# Substitutions in a minibinder against MurR

The target is the SIS domain of the HTH-type transcriptional regulator MurR from Shigella flexneri serotype 5b.

Target sequence: IIEVISKAPFIQITGLGGSALVGRDLSFKLMKIGYRVACEADTHVQATVSQALKKGDVQIAISYSGSKKEIVLCAEAARKQGATVIAITSLADSPLRRLAHFTLDTVSGETEWRSSSMSTRTAQNSVTDLLFVGLVQHQ

Starting binder sequence: DPDDESLENQFALFSEILENGDLSISIVVNMAMVFAEAAKSNSKFGKILKRLAKLILRRYYDELEENGDDEFIAFLYSILRSS

Here is the predicted structure of the unmutated complex.
């Protein structure tokens, strides 16, 4: 995963709602270490950028369910253009998971050992921060 | 199975990053949550979960104790005690 991202001429990050906030945080961190990154808030713009991807480019798609139509359509477009799709999603089977070349899994909600739940945004940020640290170390 | 390979790759990424530096507690807790959930439906991840628990206790015990994460510490020890 780190090797593929490190070689990408262009990175698109996709996500809706709270996942878009996670995506913007990651995009800023990646830009600070020299990556060429797009993270668009408007789903129409996200779809347009996805259709303009090329072989060697990477799309990082952030969707806990992996079933949001707008995100799935972006991943389909990225695949059609020959880009690599990396999904940040739940363990459950989903359209996004099936489209992705690589998956980074998240778990949110209550666990047997904690009385409080982990929010989806917290789980996603933990994974994007793991990815960011890995990319920093790779430099 | 693609999902199995992806989880093995995620553990390998986590392990490599820890070999070259430190990670925040939130990242470490999230990794434990992911593999604990995966092990419920696929027993092969139980071995990875044991390796993860050992690694977390070795590197993060003092920070977990200072933060008052006693339930998580107890969970990690329960993983190591399972056969």
């Amino acid at each position: 995963i780190i090797e593929v991202i490190s070689k990408a001429p262009f990175i698109q990050i996709t996500g809706l709602g709270g996942s878009a906030l996670v995506g913007r945080d990651l995009s800023f961190k990646l830009m600070k270490i020299g990556y060429r990154v797009a993270c668009e808030a408007d789903t129409h713009v996200q779809a347009t950028v996805s259709q303009a991807l090329k072989k060697g480019d990477v799309q990082i798609a952030i969707s806990y369910s992996g079933s949001k139509k707008e995100i799935v359509l972006c991943a389909e477009a990225a695949r059609k253009q020959g880009a690599t799709v990396i999904a940040i999603t739940s363990l459950a089977d989903s359209p996004l998971r099936r489209l992705a070349h690589f998956t980074l899994d998240t778990v949110s909600g209550e666990t047997e050992w904690r009385s409080s739940s982990m929010s989806t945004r917290t789980a996603q940020n933990s994974v994007t921060d793991l990815l960011f640290v890995g990319l920093v170390q790779h430099q | 199975d693609p999902d199995d390979e992806s989880l093995e790759n995620q553990f390998a990424l986590f392990s490599e990053i820890l070999e070259n530096g430190d990670l925040s507690i939130s990242i470490v807790v999230n990794m434990a949550m992911v593999f604990a959930e995966a092990a419920k439906s696929n027993s092969k991840f139980g071995k990875i979960l044991k390796r993860l628990a050992k690694l977390i206790l070795r590197r993060y015990y003092d920070e977990l104790e200072e933060n008052g994460d006693d339930e998580f510490i107890a969970f990690l020890y329960s993983i190591l005690r399972s056969s």

Every structure and effect described here is a computed prediction, not a measurement.

1. The first mutant carries Q10E, and predicted binding is greatly reduced relative to the starting design, our initial reference. In the binder's first helix, Q10 lies against target strand residues L104 and D105 and hydrogen-bonds to the D105 backbone. The mutant cannot be placed reliably on the target. Glutamate has nearly the shape of glutamine, but it lacks the amide hydrogen-bond donor and brings a negative charge toward an aspartate, either of which could be costly.

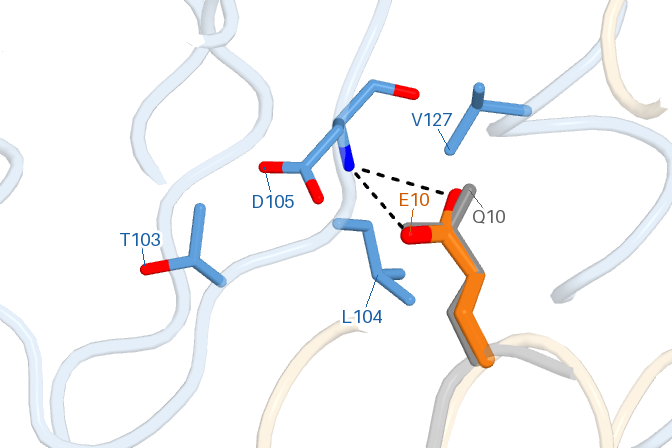
Q10E beside target T103, L104, D105 and V127, with the old side chain in gray, the new one in orange and target residues in blue. Each close-up shows one of several predicted models, with close polar atoms joined by dashes; the text goes by what most predictions agree on, which may be fewer bonds.

2. With V34I and A36L together in the second helix, the modelled interface deteriorates. I34 meets the same target residues as valine, D105, T106 and V107, while L36 loses alanine's faint contact with target W113. Binder F14 and M31 gain contact with target L130, but binder M33 leaves target V107. The larger side chains may shift the helix, though neither can be blamed individually.

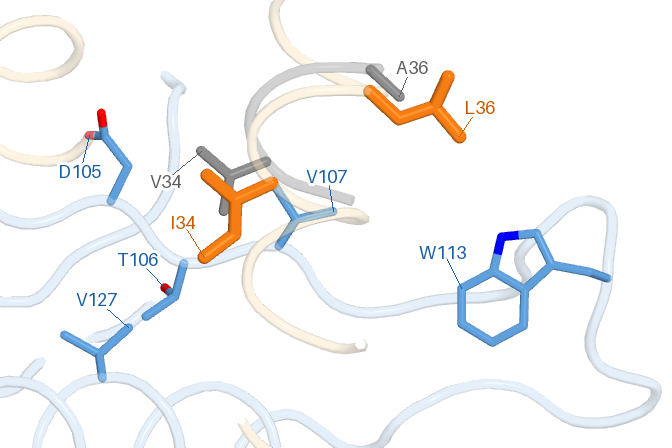
V34I and A36L with target D105, T106, V107 and W113.

3. Pairing L13R with I27S greatly reduces predicted binding. In the reference, L13 in the first helix touches target I2, and I27 in the second rests on target S126, D129 and L130. No dependable bound arrangement emerges for the mutant. Both substitutions replace a hydrophobic side chain with a polar one, so lost nonpolar packing is a likely cause, but their effects cannot be separated.

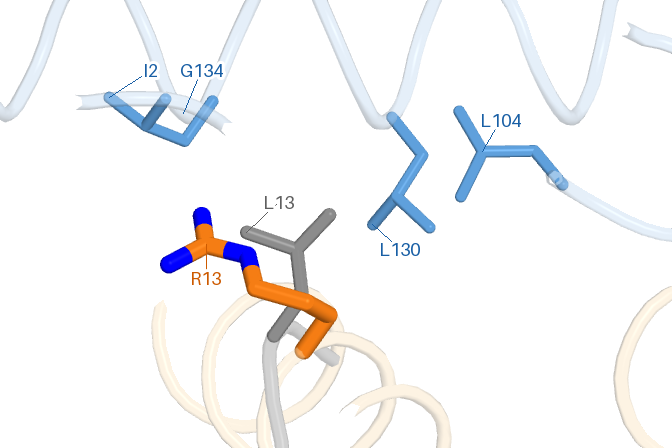
L13R, laid onto the earlier design's pose, near target I2, L104, L130 and G134.

4. The substitution L23F makes the modelled interface deteriorate sharply. L23 sits in the loop between the binder's first and second helices, nestled against L130 and V133 on a target helix. With phenylalanine, the position of the binder becomes uncertain. Both side chains are hydrophobic, which suggests a problem of shape: a broad, rigid ring may not fit where leucine does.

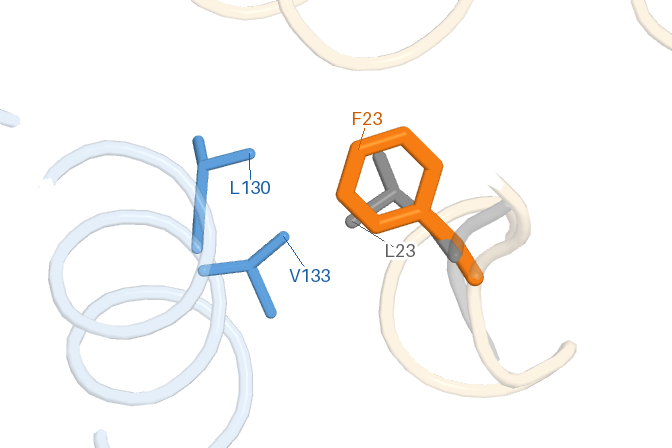
L23F next to target L130 and V133.

5. When I17V is combined with S26H, the modelled interface improves. Near the end of the first helix, V17 keeps isoleucine's contacts with target L130, V133 and Q137, including the hydrogen bond from its own backbone to Q137, and gives up only G134. H26, in the second helix, merely grazes target S126, as serine does. These contacts do not explain the gain. The mutant becomes the reference, with both substitutions carried forward.

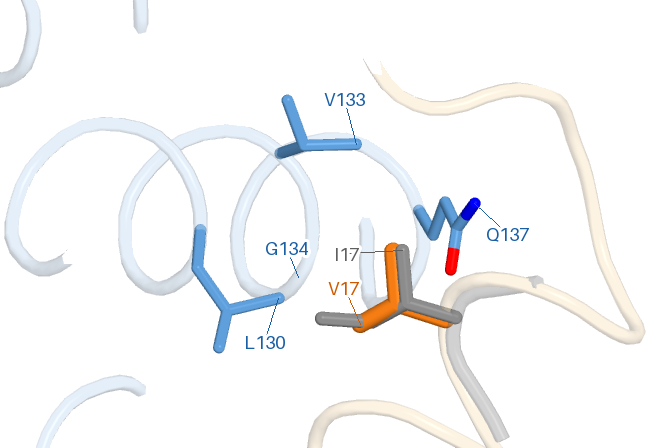
I17V with target L130, V133, G134 and Q137.

6. Adding S6N and I27V greatly improves predicted binding. S6, early in the first helix, hydrogen-bonds to the backbone of target T103. N6 keeps that bond, adds one to the T103 side chain and packs against target F102 and T103. The smaller V27 retains target S126 but releases D129 and L130. Further along the second helix, binder V29 reaches target M118, and binder N30 bonds to the target V107 backbone. Asparagine's longer reach and a resettled helix could both contribute. This mutant is the new reference.

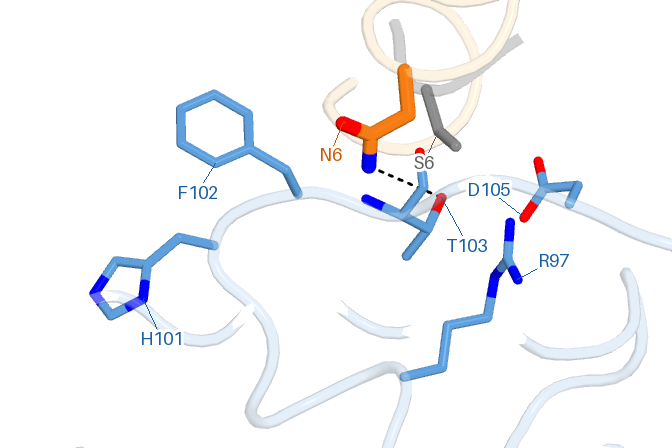
S6N beside target H101, F102, T103 and D105.

7. Predicted binding is strongly reduced by A38H. This second-helix alanine only brushes target L91, whereas histidine packs against it and hydrogen-bonds to target D105. However, binder L7 loses its contacts with those same residues, and binder V29 leaves target M118. The ring probably takes up room that L7 needs, a reminder that a new hydrogen bond can come at the expense of existing packing.

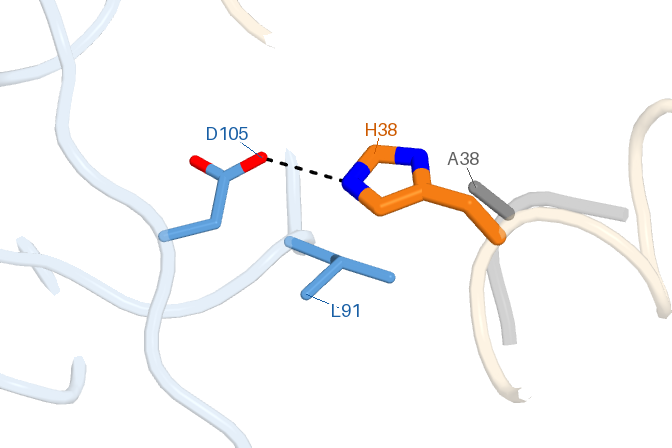
A38H with target L91 and D105.

8. The next mutant combines F72Y and F75L in the fourth helix, and its modelled interface deteriorates. Both phenylalanines lie against W113 in a target loop. So do their replacements, now joined by binder A32, L76 and I79. Meanwhile, binder N20 loses its packing on target Q137, binder V29 leaves target M118, and binder N30 loses its bond to the target V107 backbone. Rearrangement around the tryptophan seems to cost contacts elsewhere.

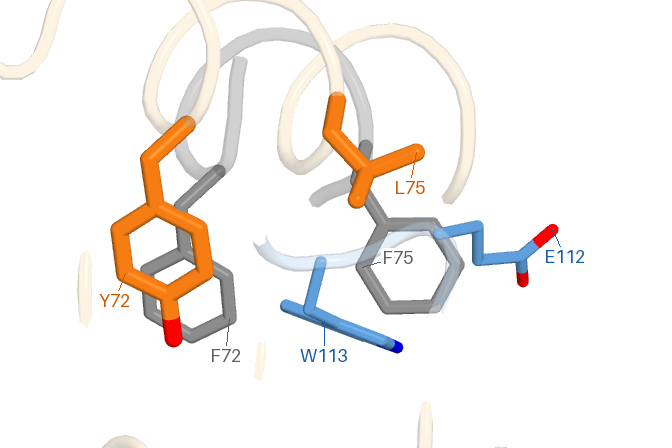
F72Y and F75L near target E112 and W113.

9. Together, N6I and F75W cause a large reduction in predicted binding. I6 still touches target T103, but asparagine's hydrogen bonds and its contact with target F102 disappear. W75 stays on target W113 and adds a hydrogen bond to target E112, while binder M33 loses target V107 and S108. Either the missing polar group at position 6 or the extra bulk at 75 could be responsible.

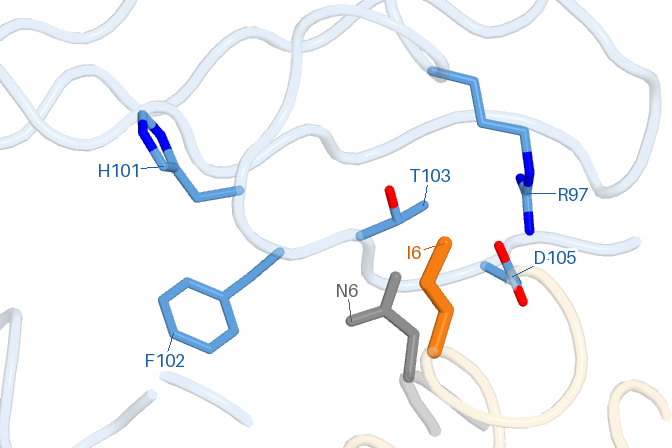
N6I beside target H101, F102, T103 and D105.

10. With V34K alone, the modelled interface deteriorates severely. Valine rests on target D105, T106 and V107, where a strand runs into a loop, and the lysine mutant has no trustworthy placement. A salt bridge to D105 might look attractive, but this site appears to suit a compact, nonpolar side chain better than a long, charged one.

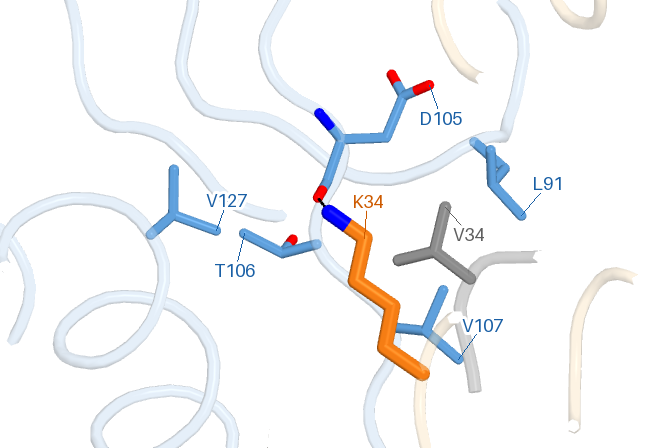
V34K among target L91, D105, T106, V107 and V127.

11. Introducing Q10M with V34I leaves predicted binding much reduced. M10 touches target L104, D105 and V127 but cannot make glutamine's hydrogen bond to the D105 backbone. I34 keeps target D105 and loses T106 and V107, and binder N6 loses its bond to the target T103 side chain. The grip along the target strand appears to loosen. V34I has now appeared in two unfavorable mutants, though never alone.

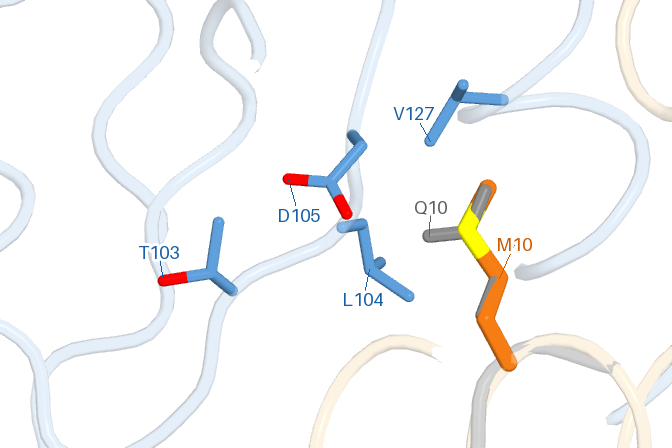
Q10M with target T103, L104, D105 and V127.

12. After E71V, predicted binding is essentially unchanged. In this reference, E71 in the fourth helix touches target loop residue R114. Valine keeps that contact and adds target W113, while binder N30 loses its bond to the target V107 backbone and binder M33 leaves target T111. Gains and losses may cancel, and the negative charge seems dispensable here. The reference keeps glutamate.

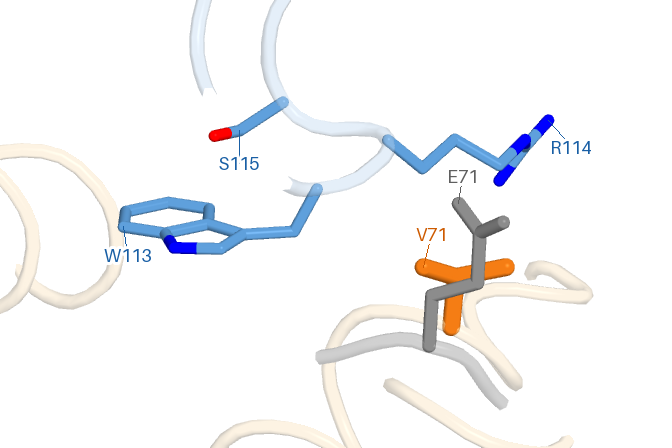
E71V near target W113, R114 and S115.

13. Q10E is now made in the current reference, and predicted binding is reduced. This time there is a bound model to inspect. E10 contacts target L104 and still registers a hydrogen bond to the D105 backbone, but its charge sits close to the D105 carboxylate. Binder N6 also loses target F102 and its bond to the T103 backbone. Repulsion between like charges would fit the results in both backgrounds.

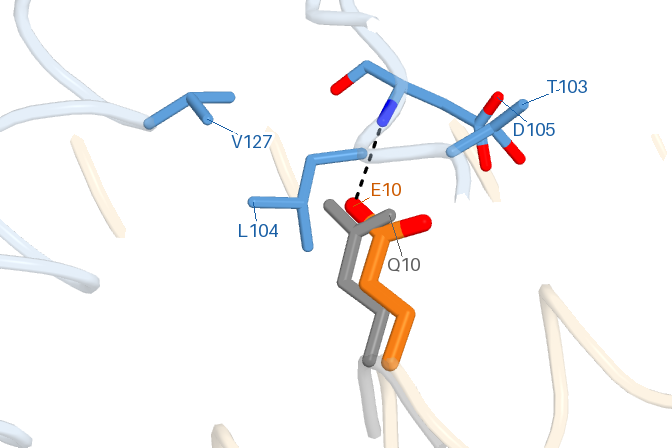
Q10E beside target T103, L104, D105 and V127.

14. The modelled interface improves with N30E. In the second helix, N30 hydrogen-bonds to target S126 and to the backbone of target V107. E30 gives up the bond to S126 but still packs there, keeps the V107 bond and extends to target A123. Binder M31 also gains contact with target L130. The longer side chain may better span the gap between the target's loop and helix. N30E is carried into the new reference.

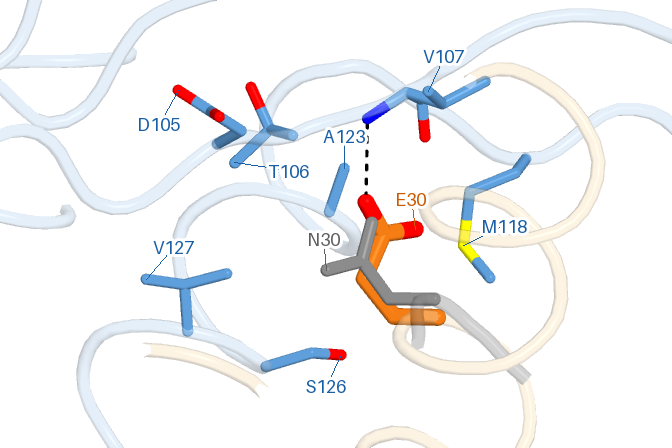
N30E with target V107, M118, A123 and S126.

15. Combining M31L and E71G makes the modelled interface deteriorate sharply. L31 extends methionine's contact with target L130 to S126 and V127. E71, which in this reference hydrogen-bonds to the side chain and backbone of target S115, becomes a glycine that only grazes target W113. The backbones of binder V17 and H26 lose their bonds to target Q137 and S126, respectively. Branched leucine may displace the second helix, or glycine may loosen the fourth. The earlier tolerance of V71 does not settle this, since glycine removes the side chain entirely.

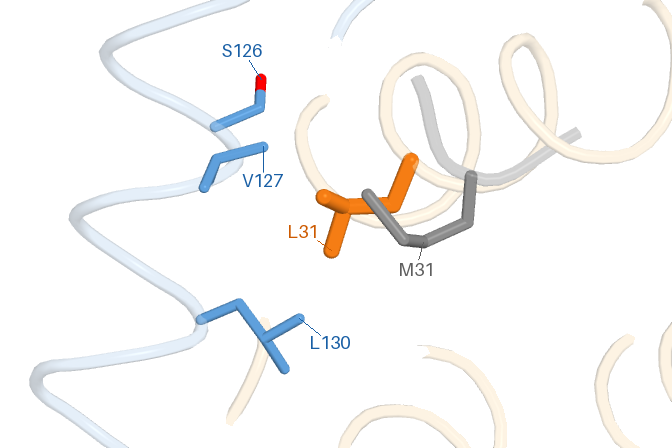
M31L against target S126, V127 and L130.

16. Shortening a fourth-helix side chain with I73V reduces predicted binding. Neither residue makes lasting contact with the target. Even so, binder V29 leaves target M118 and binder E71 loses its bond to the target S115 backbone, although binder V27 regains target L130. The effect is presumably indirect, perhaps through altered packing within the binder.

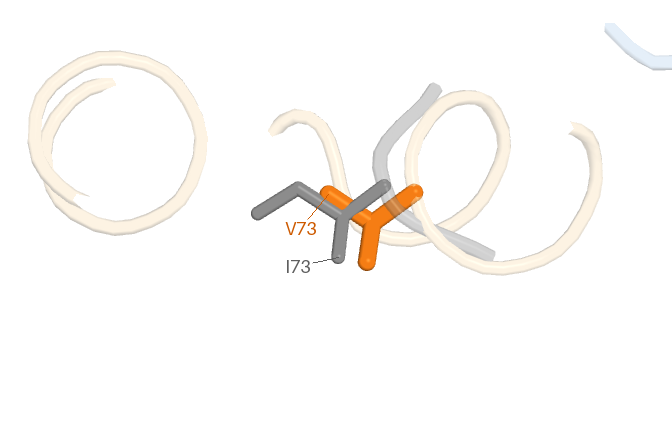
I73V, with no target residue close enough to be drawn.

17. The charge reversal E5R leaves predicted binding about the same. Position 5 lies in the first helix, beside the hydrogen-bonding N6, yet neither glutamate nor arginine engages the target consistently. The side chain probably faces solvent, where its charge matters little. The substitution is not retained.

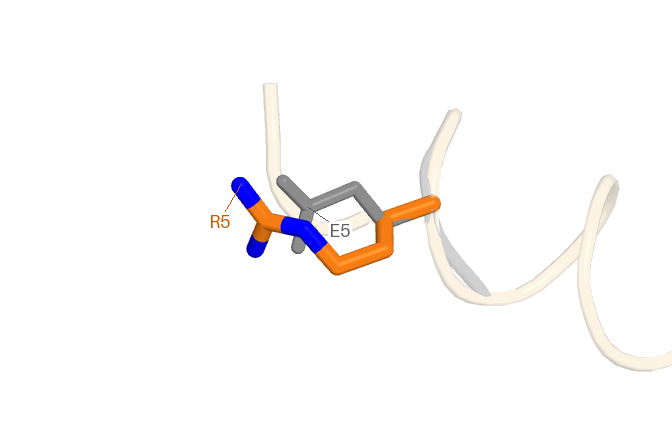
E5R, with no target residue near enough to be shown.

18. On its own, F75W greatly reduces predicted binding. F75 rests against target W113, and with tryptophan in its place no reliable complex is obtained. The larger ring system may crowd the target's own tryptophan. This suggests that F75W could account for much of the loss in mutant 9, leaving the cost of N6I unknown.

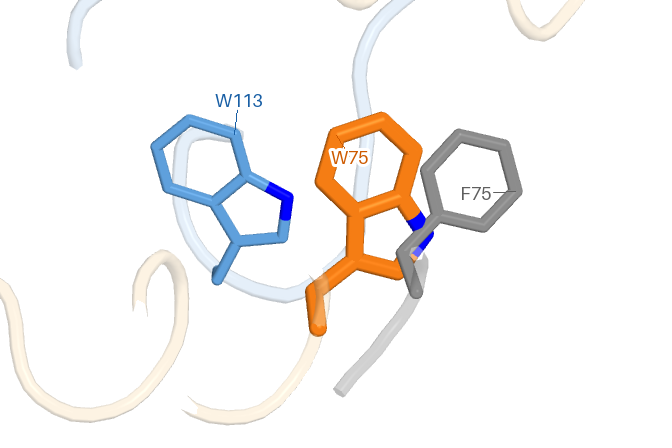
F75W beside target W113.

The best design overall is mutant 14, which carries S6N, I17V, S26H, I27V and N30E. Its interface is modelled with confidence, and its predicted binding is greatly improved over the start.

Final binder sequence: DPDDENLENQFALFSEVLENGDLSIHVVVEMAMVFAEAAKSNSKFGKILKRLAKLILRRYYDELEENGDDEFIAFLYSILRSS

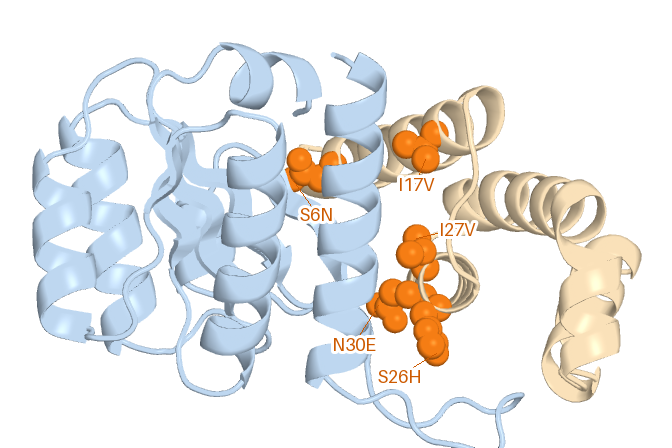
The whole final complex, with the target in pale blue, the binder in pale orange and side chains that differ from the start as orange spheres.

Along the target strand from F102 to D105, the predictions favor neutral hydrogen-bonding side chains: glutamine at binder position 10 and, with less certainty because it arrives with I27V, asparagine at 6. Nearby, binder L7 packs on target L91 and D105, and compact V34 and A38 appear to suit the limited room. Binder D3 and K40 form salt bridges with target R97 and E112, though neither is tested.

On the target helix running from A123 to Q137, the favored design presents moderately sized hydrophobic residues, binder L13, F14, V17, L23, V27 and M31, mostly around target L130. Glutamate is preferred to asparagine at binder position 30, linking this helix to the target V107 backbone. Target W113 is met by binder M33, F72 and F75, with binder V29 on nearby target M118.

The predictions argue against negative charge at binder position 10, lysine at 34, larger rings at 23, 38 and 75, and trimming I73. Overall, they favor side chains that fit while preserving their neighbours' contacts over ones that simply touch more of the target.